# Nanobody mutations against a PTS EIIA type-1 domain-containing protein

Target sequence: MFKLSAPVRGHHVTLSNDSALLLAIHPTDLAIYAPLNGEIVALTSNSARIIGLDGQLYRLALTDPNGNFEWQVRIGDSVSPISLLGTLRQNLSKAAIVTCEQISVQATKVEHQSYAFNY

Starting nanobody, numbered sequentially along the chain: EVQLVESGGGLVQAGGSLRLSCVASGITSSLDAMAWYRQPPGNERDWVATIVGDLTFYADSVKGRFTVSRDNAKNTLYLQMNSLEPEDTATYYCWDNDARIWGQGTLVTVSS

Modelled complex:
């Protein structure tokens, strides 16, 4: 069974069994680590997408209009729970929430069209 | 492009209730991570409430009185405000975290 590592120190928010979120943390520290073993496939100022070793797509996100991630990794990098991904730039307010969720693979299936061959 | 339009503001007496709406339009709006902020006259924009997935979070000053909710079928975020106080007077703004945009705001005035 895969278990996510906490990507940031902070106060964990209790999740229901039916939550689409896999973790939610009010951060108390700025260092961000990978929540699982995988490969970075996308980065924005407030999110990262990681393909896990299980083949599933995960999104690490910050919800805070006054904050962003400052990434130290690049698209294509292999990462693990000991990998520093970057830092938070924000004041660690109660408004800030770091989350990880599993994203639907079907919404990102555009690349599979290039696999089709004429039979 | 995502756009956010707030509505439902107005004048209400202390102790009253209002429901604000924030309608999102555009191709990338998930409504998965959104927030309400407010700007009292002459002051900074203050956090009110956040919704992320099925989780909701509230500033201490509104906890128990305000409820944030979402209707994904209508691409609409709501803020139910009960037991309004004069200190709740502000322009209320909706924030979409994925698009990193604000709405234009809706004015709420609470009279004593």
């Amino acid at each position: 069974m895969f278990k996510l590592s906490a990507p940031v120190r902070g106060h964990h928010v209790t999740l229901s069994n039916d939550s689409a979120l896999l973790l939610a943390i009010h951060p108390t520290d700025l260092a961000i680590y990978a929540p699982l073993n995988g490969e970075i496939v996308a980065l924005t100022s407030n999110s990262a997408r990681i393909i896990g070793l299980d083949g599933q797509l995960y999104r690490l996100a910050l919800t805070d209009p006054n904050g962003n991630f400052e990434w130290q990794v690049r698209i294509g990098d292999s990462v693990s729970p000991i990998s520093l991904l970057g830092t938070l730039r924000q004041n660690l307010s109660k408004a800030a929430i770091v989350t990880c969720e599993q994203i639907s693979v079907q919404a990102t299936k555009v690349e599979h069209q290039s696999y089709a061959f004429n039979y | 492009e995502v756009q956010l339009v707030e509505s439902g503001g107005g004048l209400v007496q202390a102790g009253g209730s209002l429901r604000l709406s924030c309608v999102a339009s555009g191709i990338t709006s998930s409504l998965d991570a959104m927030a309400w902020y407010r700007q009292p006259p002459g002051n900074e924009r203050d956090w009110v409430a956040t919704i992320v997935g099925d989780l909701t979070f509230y500033a201490d000053s509104v906890k128990g009185r305000f409820t944030v909710s979402r209707d994904n079928a209508k691409n609409t975020l709501y803020l139910q405000m009960n037991s309004l106080e004069p200190e709740d007077t502000a322009t209320y703004y909706c924030w979409d975290n994925d698009a990193r945009i604000w709405g234009q705001g809706t004015l709420v005035t609470v009279s004593s």

All structures and binding outcomes here are computed predictions, not measurements.

1. Problem: Is W95F expected to enhance or reduce affinity? Solution: It is expected to reduce it greatly relative to the starting design, the first baseline. W95, in the binder's CDR3, rests against target P65. With phenylalanine there, no reliable binding pose emerges. Aromatic faces pair well with proline rings, and the smaller ring may cover too little of this one.

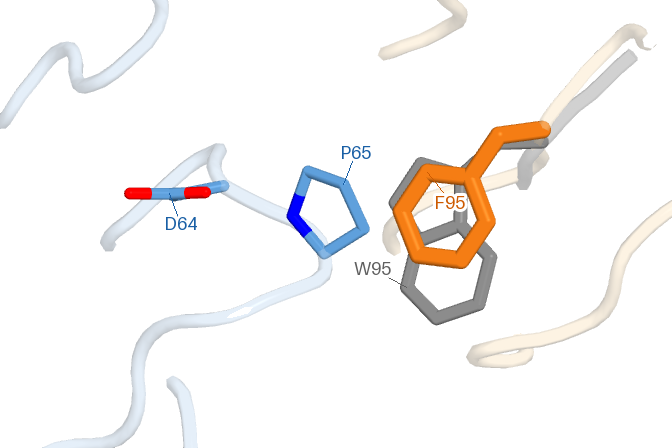
W95F beside target D64 and P65, with the old side chain gray, the new one orange and target residues blue. These views use one predicted model apiece and draw its polar contacts as dashes; the description keeps to bonds found in a majority of the models.

2. Problem: Is the V52A mutant worth synthesizing for tighter binding? Solution: No, it is predicted to bind far worse. Binder V52, in CDR2, lies against T63 on a target strand, and the alanine mutant cannot be placed with confidence. Trimming valine to a methyl group probably leaves a gap over the strand.

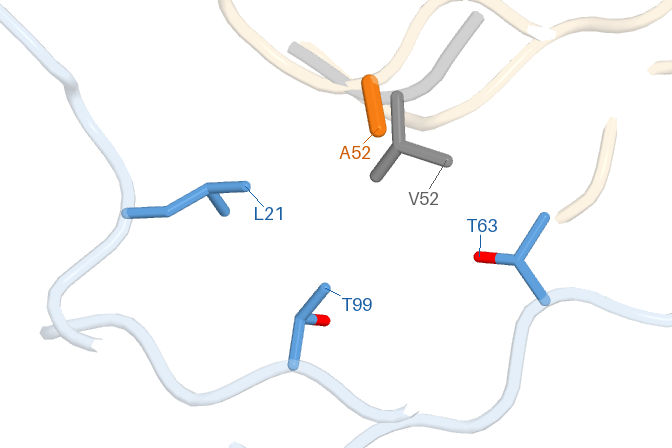
V52A with target L21, T63 and T99.

3. Problem: Good or bad for binding: R100K? Solution: Bad, by prediction. In CDR3, binder R100 hydrogen-bonds to the backbone of target P65 and G67. Lysine bonds to target S45 and N68 instead, and binder D54 loses its bond to target S16. Since the charge is unchanged, arginine's forked array of hydrogen-bond donors seems to be what suits this loop.

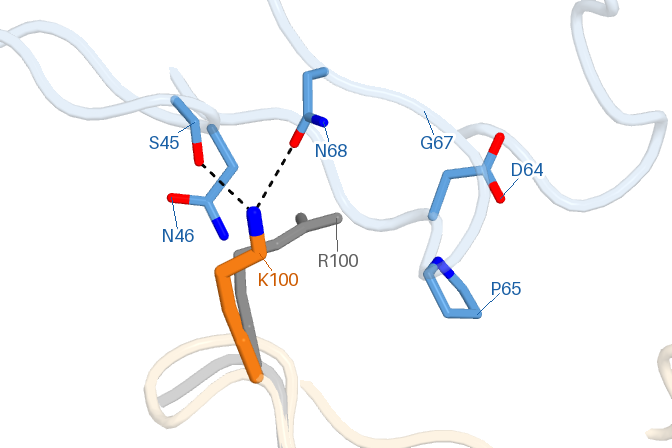
R100K with target S45, P65, G67 and N68.

4. Problem: Will W95V let the binder engage the target more strongly? Solution: No, predicted binding is much weaker. The tryptophan that covers target P65 is gone, and no convincing complex forms. Valine is hydrophobic but short, which suggests that a nonpolar side chain needs breadth as well to serve here.

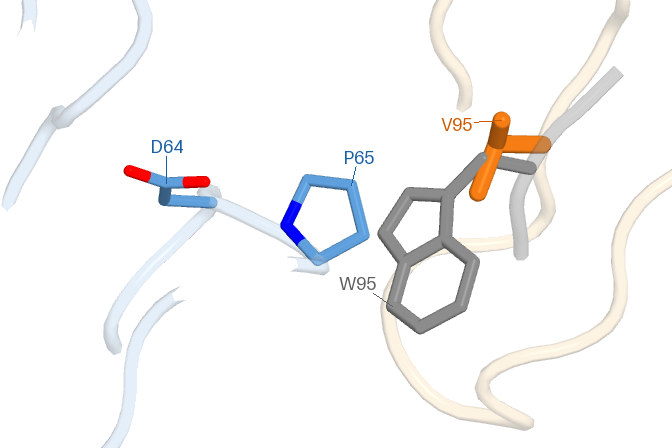
W95V with target D64 and P65.

5. Problem: Is binding lost with D54S? Solution: Yes, modelled binding declines. Binder D54, in CDR2, hydrogen-bonds to target S16 and S19 and also leans on S19. Serine keeps the S16 bond and adds one to target D18, but lets go of S19. A carboxylate may be the better partner for this loop's serines.

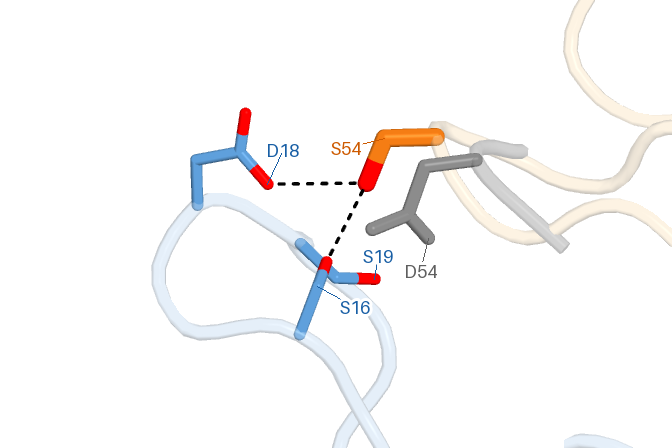
D54S with target S16, D18 and S19.

6. Problem: Is N97I expected to enhance or reduce affinity? Solution: A large reduction is expected. Binder N97, in CDR3, bonds through its backbone to target N46, while its side chain touches T63 and hydrogen-bonds to the backbone of L62 and D64. Isoleucine's side chain cannot make such bonds, a likely reason the mutant finds no dependable pose.

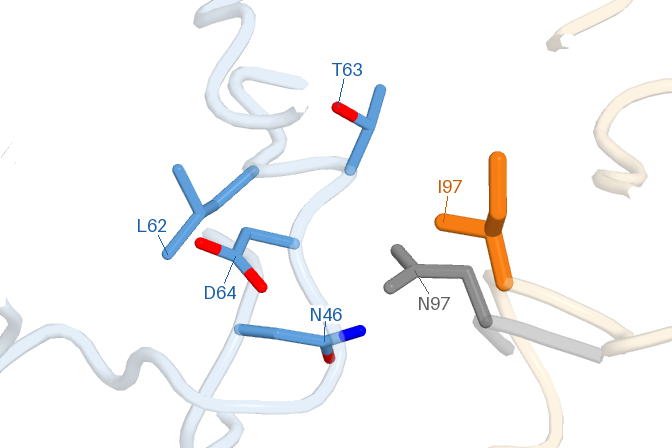
N97I with target N46, L62, T63 and D64.

7. Problem: Is G53Y worth synthesizing if the goal is tighter binding? Solution: Yes, likely so, as predicted binding improves. Binder G53, in CDR2, has no lasting contact with the target. Tyrosine reaches target A20, L21 and E101 and hydrogen-bonds to E101, while binder R100 gains a bond to target N68. A ring tipped with a hydroxyl appears well suited to a nonpolar patch bordered by an acid. G53Y joins the baseline.

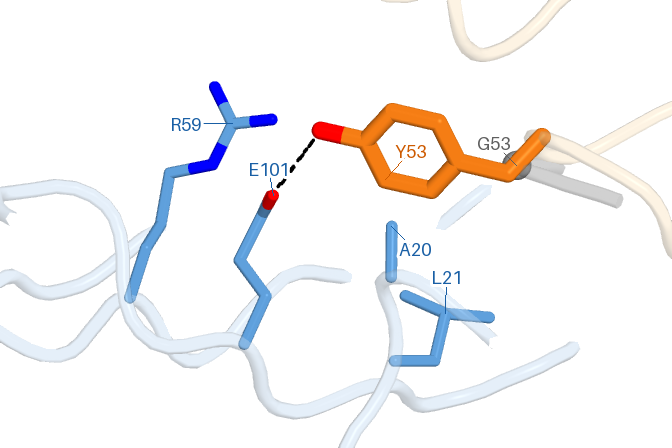
G53Y with target A20, L21, R59 and E101.

8. Problem: Good or bad for binding: S30N? Solution: Neither, by prediction, so the baseline keeps serine. Binder S30, in CDR1, makes no consistent contact, and asparagine only grazes target R59. The position is probably too peripheral for this small polar exchange to matter.

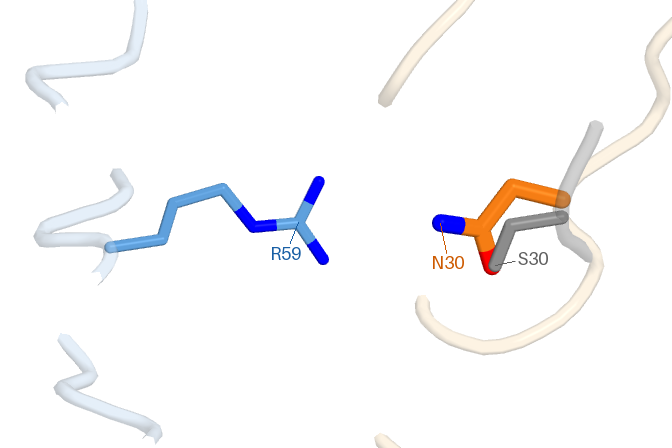
S30N with target R59.

9. Problem: Will N97T let the binder engage the target more strongly? Solution: No, far less strongly in the prediction. Threonine keeps the backbone bond to target N46 but loses the contacts with L62, T63 and D64. Binder V52 also leaves target T63, and bonds to target S19 and N68 disappear. Binder Y37 gains a bond to target D64, but binder K63 approaches the like-charged target K94. Threonine, though polar, seems too short to replace the amide.

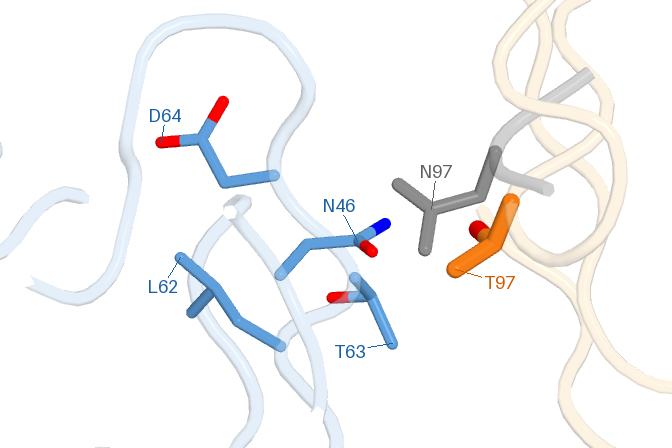
N97T with target N46, L62, T63 and D64.

10. Problem: Is binding lost with D54S now that the baseline carries Y53? Solution: Yes, predicted binding declines again. Binder D54 bonds to target S16 and S19, despite lying near the negative D18. Serine now holds no stable contact, and binder L55 parts from target L21. A new salt bridge from binder D32 to target R59 apparently cannot make up for these losses.

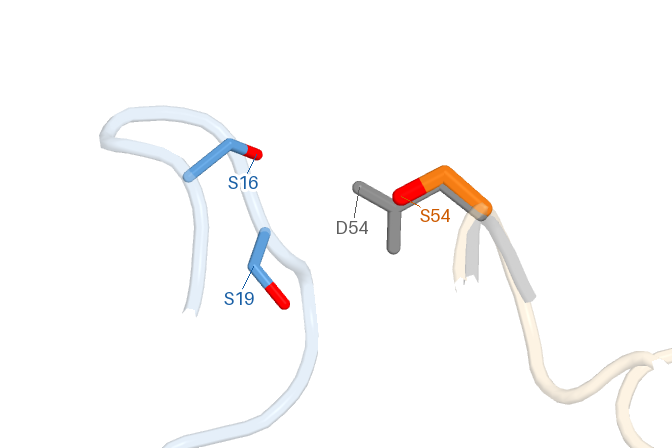
D54S with target S16 and S19.

11. Problem: Is W95A expected to enhance or reduce affinity? Solution: It is expected to reduce it sharply. Alanine removes the whole ring system that meets target P65, and the binder's placement becomes uncertain. Together with phenylalanine and valine, this points to a need for tryptophan's full surface.

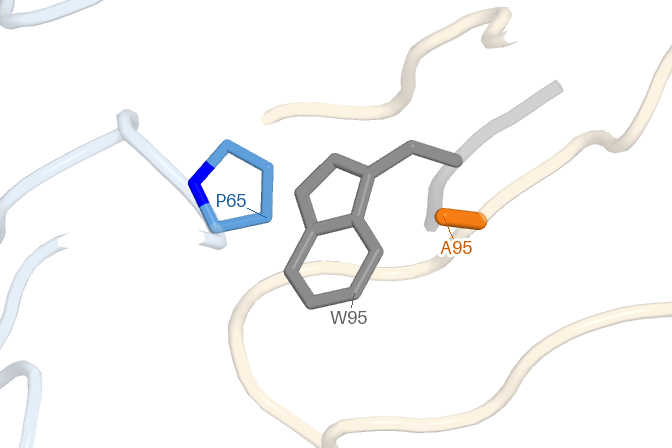
W95A with target P65.

12. Problem: Is the L55P mutant worth synthesizing for tighter binding? Solution: No, it is predicted to bind worse. Binder L55, in CDR2, nestles among target V13, L15 and L21, and proline keeps only L15 and L21. Binder T50 gains contact with target I97, but binder D54 loses its bonds to target S16 and S19. Proline's constrained backbone may pull this neighbor out of position.

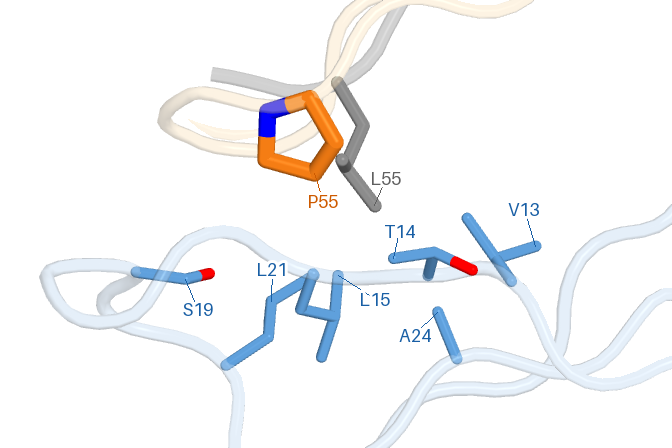
L55P with target V13, L15, S19 and L21.

13. Problem: Good or bad for binding: N97H? Solution: Very bad, as modelled. Asparagine's bonds to the backbone of target L62 and D64 give way to a complex with no trustworthy pose. Histidine can donate and accept hydrogen bonds, but its ring probably has the wrong size and geometry for this site.

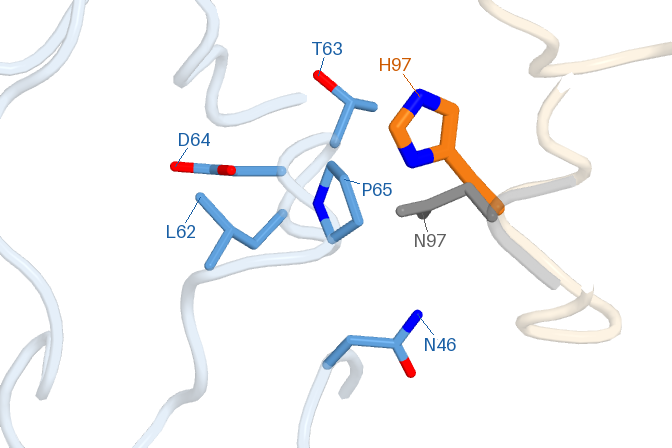
N97H with target N46, L62, T63, D64 and P65.

14. Problem: Will D32F let the binder engage the target more strongly? Solution: Yes, stronger binding is predicted. Binder D32, in CDR1, has no persistent contact in this baseline, and in the starting design it lies near the like-charged target E101. Phenylalanine settles against target R59 and A61, while binder V52 loses target T63 and binder D54 moves away from target S16 and D18. The gain could reflect removal of the acid as much as new packing. D32F joins the baseline.

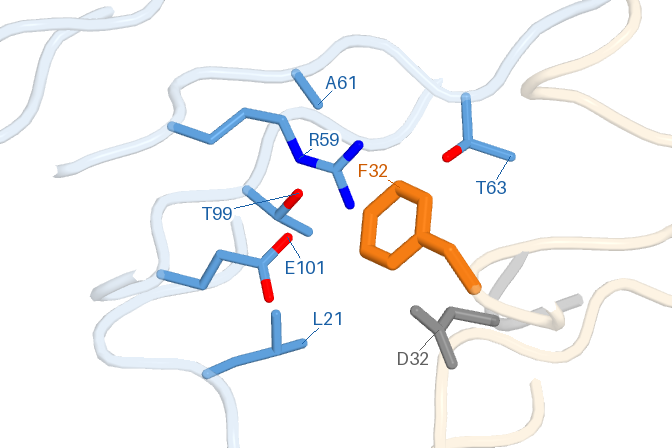
D32F with target R59, A61, T63 and E101.

15. Problem: Is binding lost with T50L? Solution: Yes, computed binding falls steeply. Binder T50, in CDR2, just brushes target T63. Leucine reaches target I97, but binder A33 separates from T63, and target K94 loses both its packing with binder W47 and its salt bridge with binder D60. The added bulk may wedge this side of the interface open.

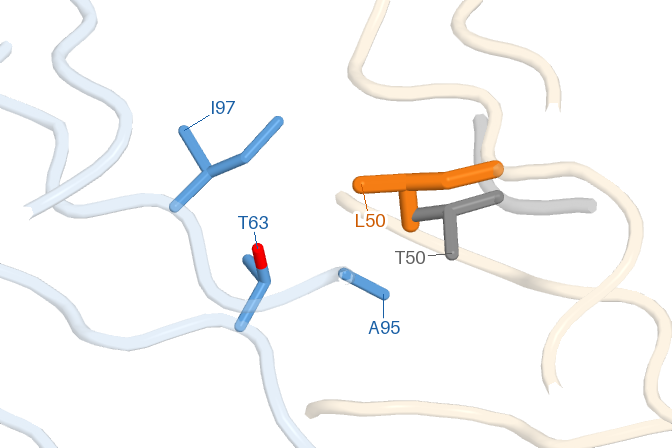
T50L with target T63, A95 and I97.

16. Problem: Is D98W expected to enhance or reduce affinity? Solution: It is expected to reduce it. Binder D98, in CDR3, forms a salt bridge with target R59, whereas tryptophan lies against R59 and Y115. The pose shifts: binder V52 and L55 regain target T63 and V13, respectively, and binder F32 loses target A61. The extra packing seems a poor trade for the charge pair.

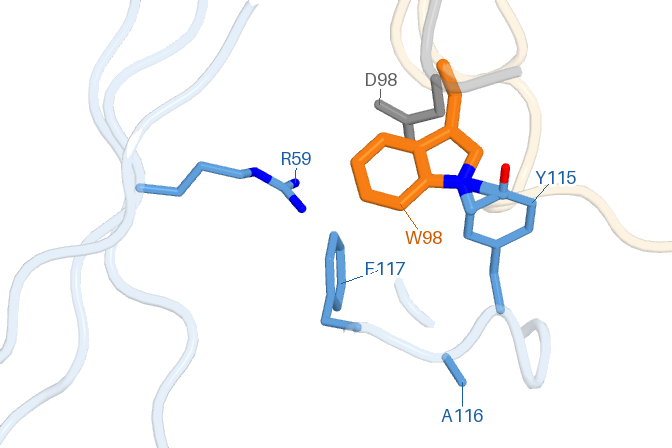
D98W with target R59, Y115, A116 and F117.

17. Problem: Is F32N worth synthesizing if the goal is tighter binding? Solution: Probably not, since predicted binding looks unchanged, and F32 stays in the baseline. Asparagine gives up the contacts with target R59 and A61, while binder V52 and L55 recover target T63 and V13. These changes may offset each other, or shedding aspartate's charge may be what matters most here.

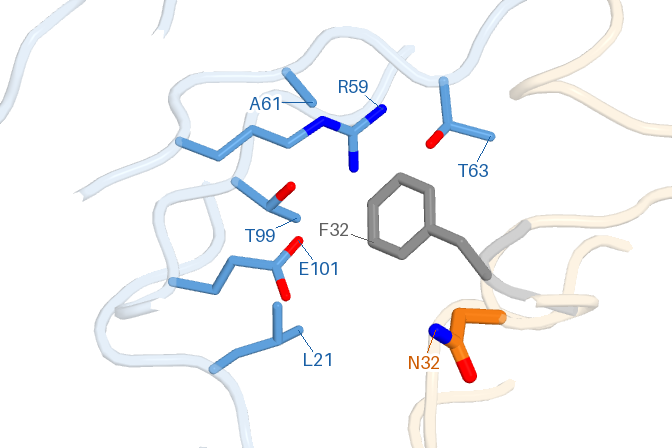
F32N with target R59, A61, T63 and E101.

18. Problem: Good or bad for binding: V52I? Solution: Good, by prediction. In this baseline, binder V52 touches target L21. Isoleucine instead spans T63, I97 and T99 on the target's strands. Given the loss with alanine, its extra carbon plausibly fills space that smaller side chains leave open. V52I joins the baseline.

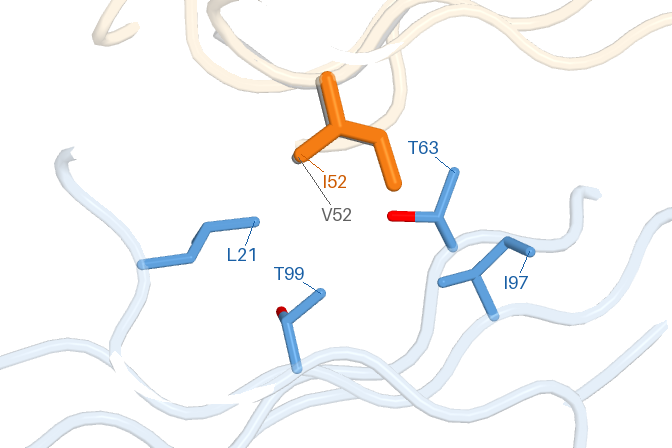
V52I with target L21, T63, I97 and T99.

The best design overall is D32F+V52I+G53Y, which has a confidently modelled interface and is predicted to bind far better than the starting nanobody.

Final sequence: EVQLVESGGGLVQAGGSLRLSCVASGITSSLFAMAWYRQPPGNERDWVATIIYDLTFYADSVKGRFTVSRDNAKNTLYLQMNSLEPEDTATYYCWDNDARIWGQGTLVTVSS

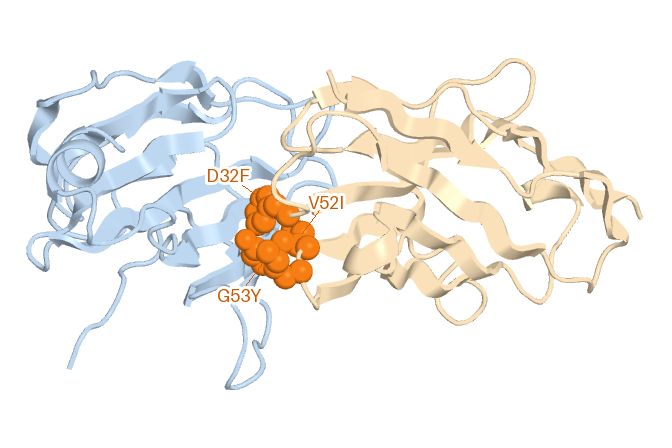
The whole final complex, with the target pale blue, the binder pale orange and the side chains of D32F+V52I+G53Y as orange spheres.

Against this target, the predictions favor a CDR3 with the broad ring of W95 on target P65 and the amide of N97 bonded to the backbone of target L62 and D64. Every replacement tried at these positions is very costly. They also favor an acid at binder position 98 facing target R59, and arginine at 100 for the backbone of target P65 and G67.

In CDR2, they favor isoleucine at 52 over the target's strands, tyrosine at 53 against target A20, L21 and E101, aspartate at 54 and leucine at 55. At CDR1 position 32, uncharged phenylalanine and asparagine do about equally well. Binder A33, Y37, W47, F57, D60 and W102 also contact the target, though no mutant tests them.

The predictions argue against shrinking binder position 52 or 95, and against leucine at 50, proline at 55, tryptophan at 98 or aspartate at 32. Added bulk is favored where it reaches open target surface and leaves the existing salt bridges intact.